The starting design is a 91-residue helical minibinder set against a PadR family transcriptional regulator from Micrococcaceae. It meets the target mainly through two loops and the helices that flank them. All structures and binding effects described here are computed, and none has been measured.

Target sequence: MTEEPTILGTQEAIDTDVGEFPQVWQRAVLPLRLLTELGKGPNYGYAVAASMVGHGFSRVKGATLYPALSKLELDGFLSTSWEDGQGGPGRKVYQLTEQGREELQRLEHAWSAFHVQVTGR

Starting binder sequence: SKAGLEGLEEIFKKYNAEALLPEKTRKRLARKAAKAKSKEEVIKAFKELLKILKKLGLIDEDDFEDIVKIIVKFNPDIKEDDFNWDELDLN

Computed backbone of the complex, before any changes:
């Protein structure tokens, strides 16, 4: 880590980039994070992954992303439809179900409690 | 070929392909991989898969590299250099 120091005020706030946290943590919260992104509206899987990178998460590979989305669908938290293809196959669009919205709220509250237990605060 | 089809099936399994592609497209690609008899035909079948995935925005270059490693694992006469990420857009 050389010195390219940033003099911009709280530039060290870049250190809050969640992508620097352990990958095992990021993988563990992946269901919560996917539900959070889809709470913003329906989307296809890679767009959800790109949005997560925009929030500082490490890039999730397709081999991890798509099975995780499929499990959420199997568990009843997501519904899916195929977007019409333009001269080719369409893309699967994911959307929260009512159960998915409830699960998102539950996981958000559980995360807050988990944080307290992990840190003792 | 058998190796072509097995490679494609491994990719479909690893990516949960029903999340990526409609059944009709998956079956067509599987038939193409199964019928490919030469190295060149196998490469062509997998290039079609990769072009579709890239065009639809379903994979990035890291995914591409991982998929190519699976292809080479099942088809040892094929090299990673037989596939190029940027060339997937050329036709």
């Amino acid at each position: 880590m050389t010195e390219e120091p940033t003099i911009l005020g709280t530039q060290e706030a870049i250190d809050t980039d969640v992508g620097e946290f352990p990958q095992v943590w990021q993988r563990a919260v992946l269901p919560l994070r996917l539900l959070t992104e889809l709470g913003k509206g329906p989307n296809y899987g890679y767009a959800v992954a790109a949005s997560m990178v925009g929030h500082g998460f490490s890039r999730v590979k397709g081999a991890t992303l798509y099975p995780a989305l499929s499990k959420l669908e199997l568990d009843g938290f997501l519904s899916t439809s195929w977007e019409d293809g333009q001269g080719g196959p369409g893309r699967k669009v994911y959307q929260l179900t009512e159960q998915g919205r409830e699960e998102l709220q539950r996981l958000e509250h559980a995360w807050s409690a988990f944080h307290v237990q992990v840190t003792g605060r | 070929s058998k190796a072509g089809l097995e490679g494609l099936e491994e990719i479909f399994k690893k990516y949960n392909a029903e999340a990526l592609l409609p059944e009709k497209t998956r079956k067509r690609l599987a038939r193409k991989a199964a019928k490919a008899k030469s190295k060149e035909e196998v490469i062509k079948a997998f290039k079609e898969l990769l072009k579709i995935l890239k065009k639809l925005g379903l994979i990035d270059e890291d995914d591409f590299e991982d998929i190519v490693k699976i292809i080479v694992k099942f088809n040892p006469d094929i090299k990673e250099d037989d596939f190029n990420w940027d060339e997937l857009d050329l036709n």

In binder helix 1, Lys14 lies against target Ala63, and Tyr15 covers target Gly62 and Ala63. In the following loop, Asn16 touches target Pro67 and hydrogen-bonds to Ser70, Glu18 makes a backbone hydrogen bond to target Lys92, and Ala19 and Leu20 rest on target Tyr66. Binder Pro22 meets target Trp82 and Pro89, and binder Thr25 also touches that proline.

Further along, binder Leu56 sits against target Pro89 and Arg91, and binder Leu58 reaches target Tyr66 and Arg91. An acidic stretch follows: binder Asp60 and Asp66 pair with target Arg59 and Lys61, respectively, while binder Asp63 hydrogen-bonds to the backbone of target Gly62. Each new design is built on, and compared with, the best so far, called the incumbent.

Put simply, p.Glu18Tyr/p.Ala19Pro is predicted to make this binder stick to the target much less tightly. These loop residues engage target Lys92 and Tyr66 in the incumbent, but the variant cannot be placed reliably. Proline restricts the backbone and removes an amide hydrogen, which may distort the loop, although its effect cannot be separated from the tyrosine's.

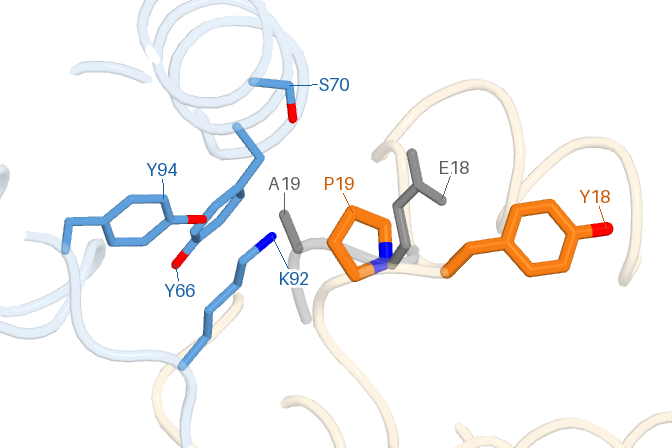
Binder p.Glu18Tyr/p.Ala19Pro, with old side chains in gray, new ones in orange, and target Tyr66, Ser70, Lys92 and Tyr94 in blue. Each close-up shows one of several predicted models, with close polar atoms joined by dashes; a bond that most other predictions lack is treated as absent in the text.

The p.Pro22Gly/p.Asp60Trp variant is expected to bind the target far worse. Glycine removes the ring that lies on target Trp82 and Pro89, and tryptophan replaces an acid that touches target Tyr46 and forms a salt bridge with Arg59. No dependable bound arrangement emerges, and either loss could be responsible.

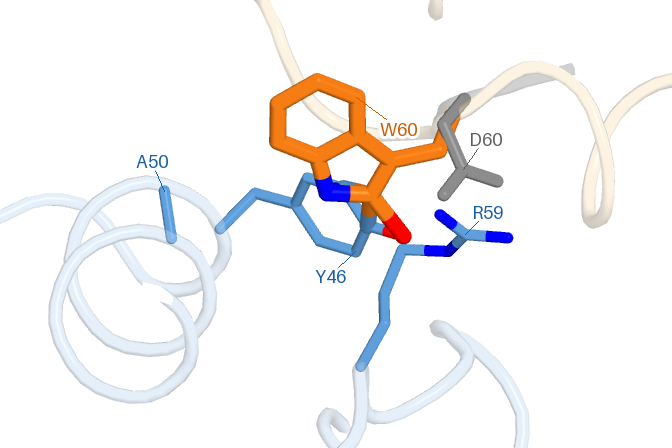
Binder p.Asp60Trp beside target Tyr46, Ala50 and Arg59.

Introduce p.Pro22His/p.Asp60Gly/p.Asp63His and what you get is a steep decline in predicted binding. The mutations alter the residue against target Trp82, the partner of target Arg59, and the helix 4 side chain that bonds to the backbone of target Gly62. The new contacts are uncertain, so we cannot say which change matters most.

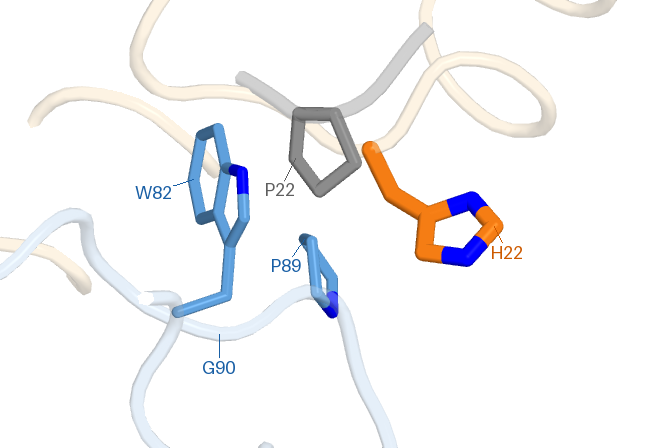
Binder p.Pro22His, overlaid on the incumbent's pose, with target Trp82, Pro89 and Gly90.

Change: p.Ala17Gly/p.Leu58Glu. Predicted effect on the binder's hold on the target: tighter. Loop position 17 has no lasting target contact before or after. Position 58 keeps its backbone hydrogen bond to target Tyr66 and gives up its packing against Arg91, so the contacts do not explain the gain. Glycine may ease a turn, or an acid may suit the nearby basic residues. Both mutations carry forward in the new incumbent.

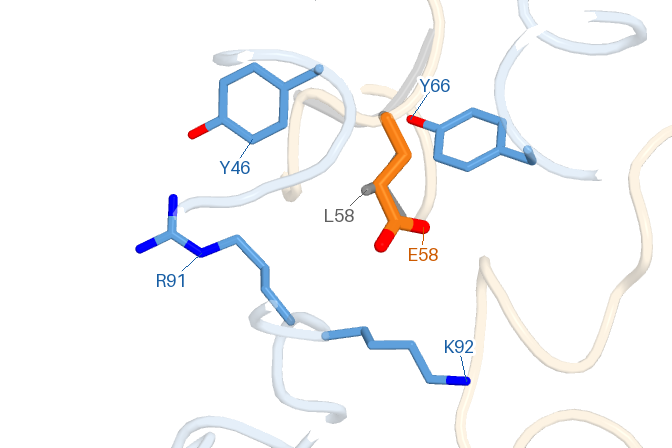
Binder p.Leu58Glu with target Tyr46, Tyr66, Arg91 and Lys92.

In short, p.Leu20Ile/p.Asp66Ala makes the modelled binder stick much less tightly. Ile20 still rests on target Tyr66, whereas Ala66 in binder helix 4 loses the salt bridge to target Lys61 and gains nothing in its place. The missing charge pair is the visible suspect, but isoleucine branches closer to the backbone than leucine does and could also strain the loop.

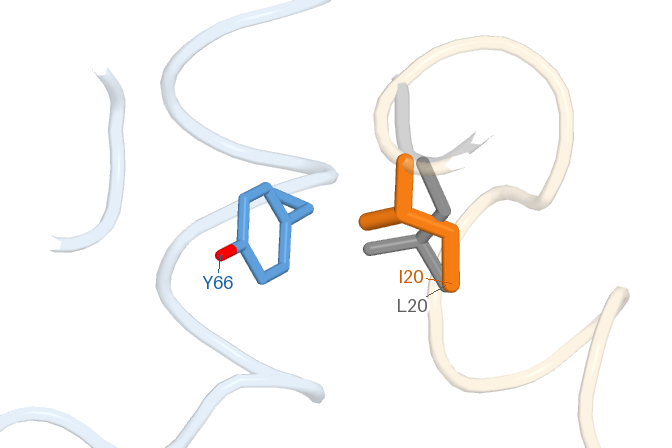
Binder p.Leu20Ile next to target Tyr66.

The p.Ala19Trp/p.Pro22Tyr variant binds far worse, according to the prediction. Compact loop residues that lie against target Tyr66, Trp82 and Pro89 become large aromatics, and the binder no longer has a well-defined position. Crowding is a reasonable inference, since even an aromatic surface needs room to accept another ring.

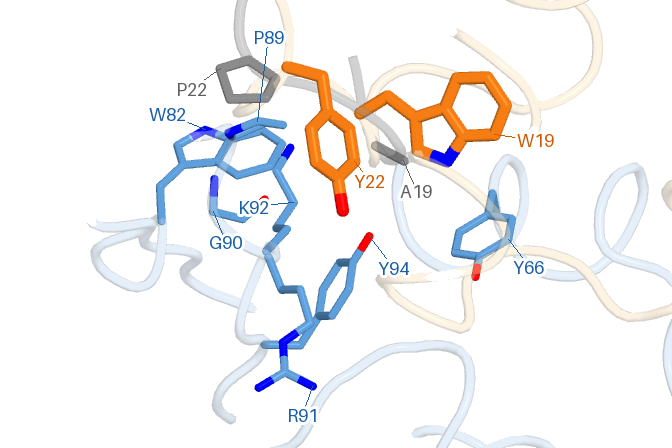
Binder p.Ala19Trp/p.Pro22Tyr, overlaid on the incumbent's pose, near target Tyr66, Trp82, Pro89 and Lys92.

Introduce p.Tyr15Lys/p.Leu56Phe/p.Asp60Asn and the result is a large drop in computed binding. Lysine puts a charge where a ring covered target Gly62 and Ala63, phenylalanine adds bulk by target Pro89 and Arg91, and asparagine neutralizes the partner of target Arg59. Each is a plausible cost, but the complex is too uncertain to show what the new side chains do.

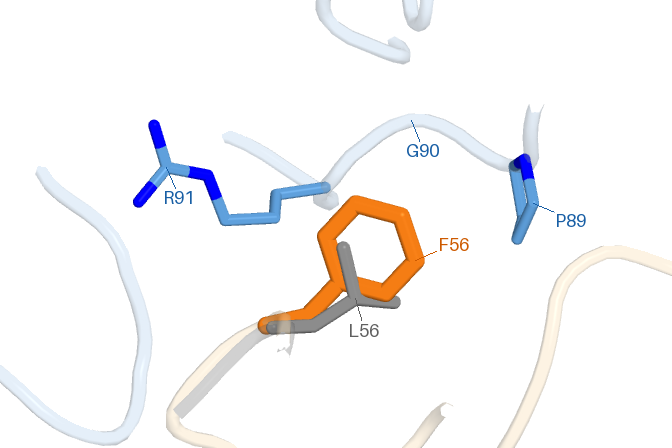
Binder p.Leu56Phe, overlaid on the incumbent's pose, with target Pro89, Gly90 and Arg91.

Change: p.Ala19Gly/p.Pro22Asn/p.Leu56Tyr. Expected effect on the binder's hold: looser. Ala19 sits firmly against target Tyr66, while Gly19 only grazes it, along with Lys92 and Tyr94. Asn22 retains contact with target Trp82 and Pro89 and adds hydrogen bonds to the backbone of Gly88 and Pro89. Tyr56 still meets target Pro89 and Arg91. Extra hydrogen bonds therefore guarantee nothing, perhaps because polar groups must shed water to form them, or because the lost alanine methyl matters more.

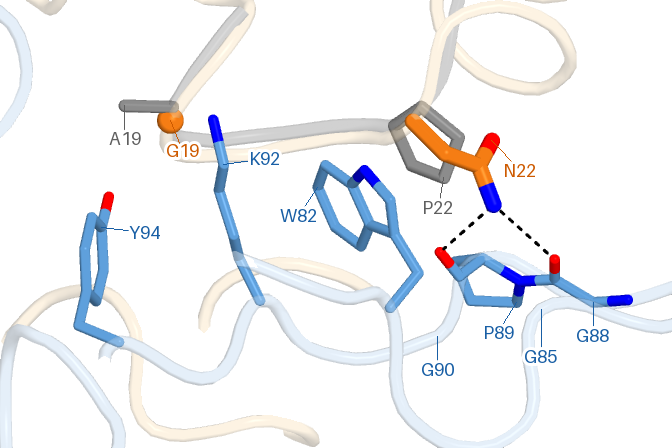
Binder p.Ala19Gly/p.Pro22Asn with target Trp82, Gly88, Pro89, Lys92 and Tyr94.

Put simply, p.Tyr15Ser/p.Leu21Ala is predicted to weaken the grip greatly. Serine removes the ring over target Gly62 and Ala63, and alanine shortens a leucine that only brushes target Trp82. The variant finds no convincing placement. Loss of nonpolar surface, at the interface or within the binder, may be the reason.

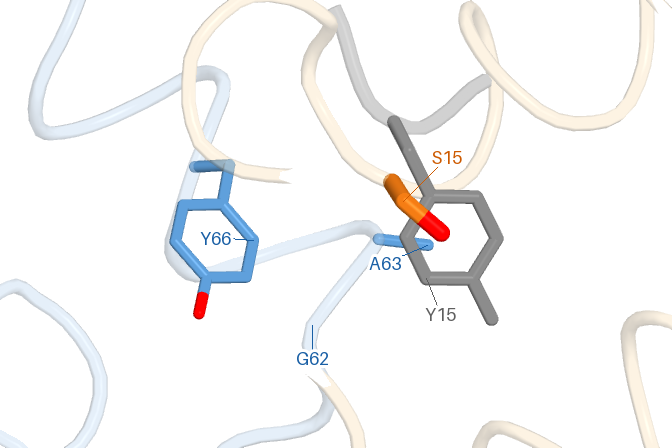
Binder p.Tyr15Ser, overlaid on the incumbent's pose, with target Gly62, Ala63 and Tyr66.

The p.Glu18Tyr/p.Asp60Glu variant is computed to bind far worse. Tyr18 loses the backbone hydrogen bond to target Lys92 and merely skims that residue and Trp82. Glu60 lies against target Tyr46 without the salt bridge to Arg59. Elsewhere, binder Asp62 gains contact with target Lys61, while binder Leu56 leaves target Pro89. Notice that keeping a charge need not keep a salt bridge: glutamate's extra length may misplace the acid, though the tyrosine could also shift the interface.

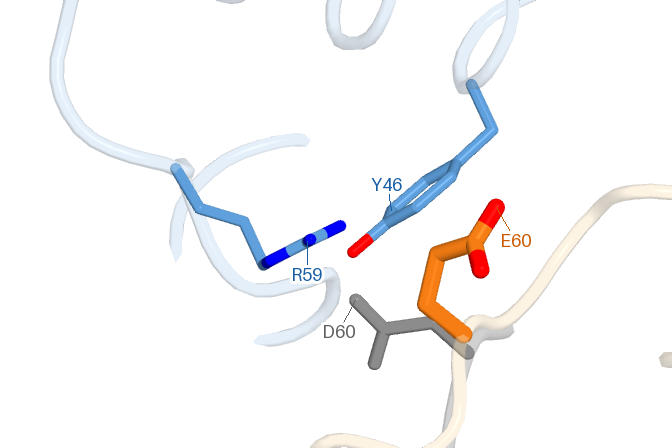
Binder p.Asp60Glu beside target Tyr46 and Arg59.

Introduce p.Pro22Asn/p.Leu56Phe and you get a decline in predicted binding. Asn22 stays on target Trp82 but trades packing against Pro89 for a hydrogen bond to its backbone. Phe56 touches target Gly90 in addition to Pro89 and Arg91. The broader contact brings no net benefit, which suggests that proline's rigidity, leucine's shape, or both suit this target loop better.

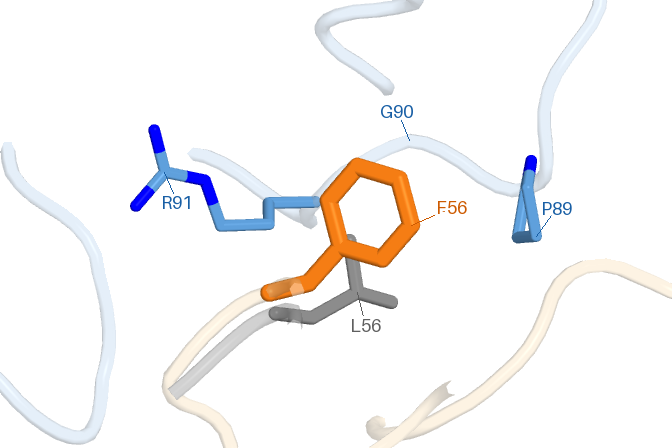
Binder p.Leu56Phe with target Pro89, Gly90 and Arg91.

Change: p.Tyr15His/p.Ile52Leu/p.Asp60Leu. Modelled effect on the hold: much looser. Histidine offers target Gly62 and Ala63 a smaller, more polar ring, and Leu60 cannot form the salt bridge with target Arg59. Ile52, in binder helix 3, has only a glancing contact with target Pro89 to lose. Without a trustworthy structure for the variant, these costs remain inferences.

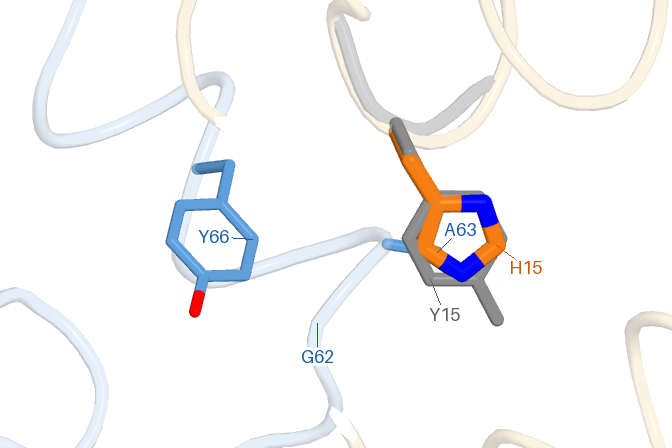
Binder p.Tyr15His near target Gly62, Ala63 and Tyr66.

In short, p.Tyr15Phe/p.Asn16Asp is predicted to make this binder stick more tightly. Phe15 covers target Gly62 and Ala63 as tyrosine did, so that contact does not need the hydroxyl. Such small residues leave a shallow patch on the target helix, plausibly a good seat for a flat nonpolar ring. Asp16 keeps the contact with target Pro67 and the hydrogen bond to Ser70, and now also lies against Tyr66. Neither mutation can take the credit alone, and both enter the new incumbent.

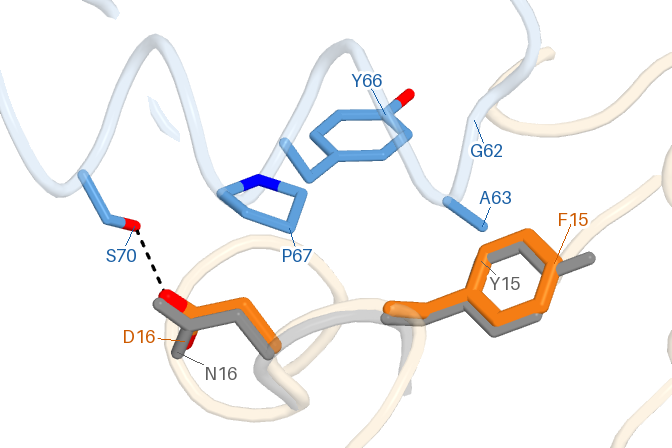
Binder p.Tyr15Phe/p.Asn16Asp with target Gly62, Ala63, Tyr66, Pro67 and Ser70.

The p.Glu18Tyr/p.Ala19Lys/p.Ile52Phe variant is expected to bind far worse. It changes the residue bonded to target Lys92, puts a long charged chain where alanine meets target Tyr66, and enlarges a side chain at the edge of target Pro89. Its placement is unresolved. Every design with Tyr18 has fared badly, but always with another mutation present.

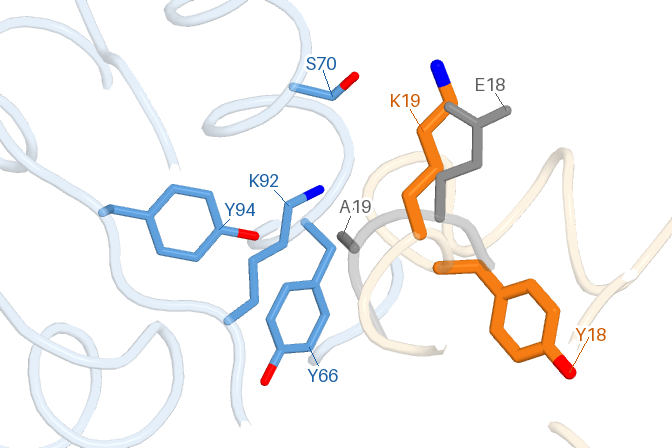
Binder p.Glu18Tyr/p.Ala19Lys with target Tyr66, Ser70, Lys92 and Tyr94.

Introduce p.Phe15Glu/p.Leu21Trp and what follows is a sharp fall in computed binding. Glutamate replaces the ring on target Gly62 and Ala63, which offer it no countercharge. Tryptophan adds bulk where leucine lightly touches target Trp82 and Pro89. No clear binding mode results, but the outcome is consistent with position 15 preferring a benzene-type ring.

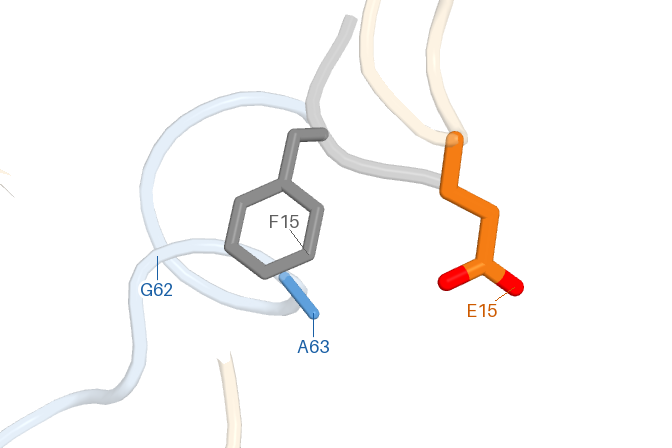
Binder p.Phe15Glu beside target Gly62 and Ala63.

Change: p.Glu18Pro/p.Glu58Ser/p.Glu80Pro. Predicted effect on the binder's hold: tighter. Pro18 and Ser58 preserve the backbone hydrogen bonds to target Lys92 and Tyr66, respectively, and loop position 80 has no persistent target contact in either form. Binder Ile52 now settles against target Pro89, while binder Leu56 gains target Gly90 and loses its backbone hydrogen bond to Arg91. The prolines may stiffen their loops in a useful shape, though no mutation is tested alone. All three are kept.

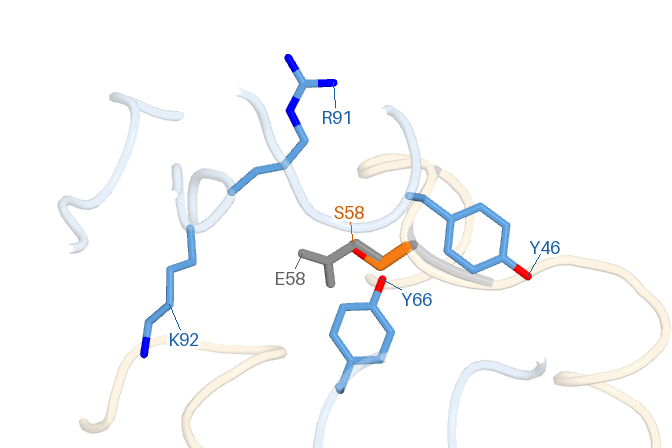
Binder p.Glu58Ser with target Tyr46, Tyr66, Arg91 and Lys92.

This last incumbent is the best design overall. It carries p.Tyr15Phe/p.Asn16Asp/p.Ala17Gly/p.Glu18Pro/p.Leu58Ser/p.Glu80Pro, has a confidently modelled interface, and is predicted to bind far better than the starting design.

Final binder sequence: SKAGLEGLEEIFKKFDGPALLPEKTRKRLARKAAKAKSKEEVIKAFKELLKILKKLGSIDEDDFEDIVKIIVKFNPDIKPDDFNWDELDLN

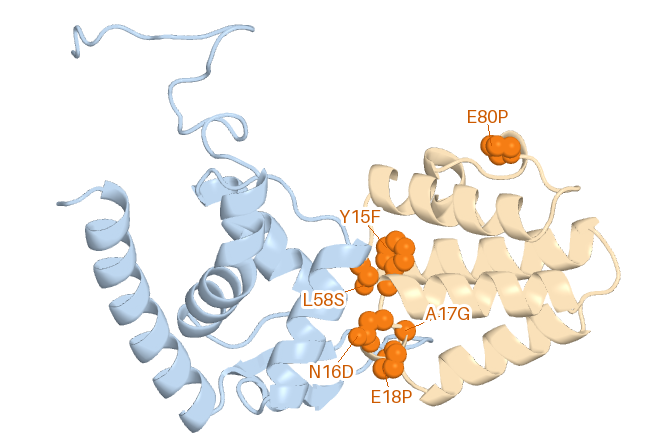
The whole final complex, with the target in pale blue, the binder in pale orange, and side chains that differ from the start as orange spheres.

Against the target helix bearing Gly62, Ala63 and Tyr66, the predictions favor a flat nonpolar ring at binder position 15, a short hydrogen-bonding residue such as aspartate at 16 to reach target Ser70, and alanine and leucine at 19 and 20. Around target Trp82 and the Pro89 loop, they favor proline at binder position 22 and aliphatic side chains at 21, 52 and 56, supported by Thr25.

They also favor short acids facing the target's basic loop. In the final model, binder Asp60 and Asp62 pair with target Arg59, and binder Asp66 with target Lys61. Asp60 also hydrogen-bonds to target Tyr46, and binder Asp63 to the backbone of target Gly62. Binder positions 18 and 58 work through backbone hydrogen bonds and accept some quite different side chains when those bonds survive.

Since every design combines mutations, the warnings are patterns rather than isolated effects. The predictions disfavor small, charged or more polar replacements for the ring at 15, tyrosine at 18, replacing Ala19 or Pro22, aromatic bulk at 56, and giving up the aspartates at 60, 63 and 66.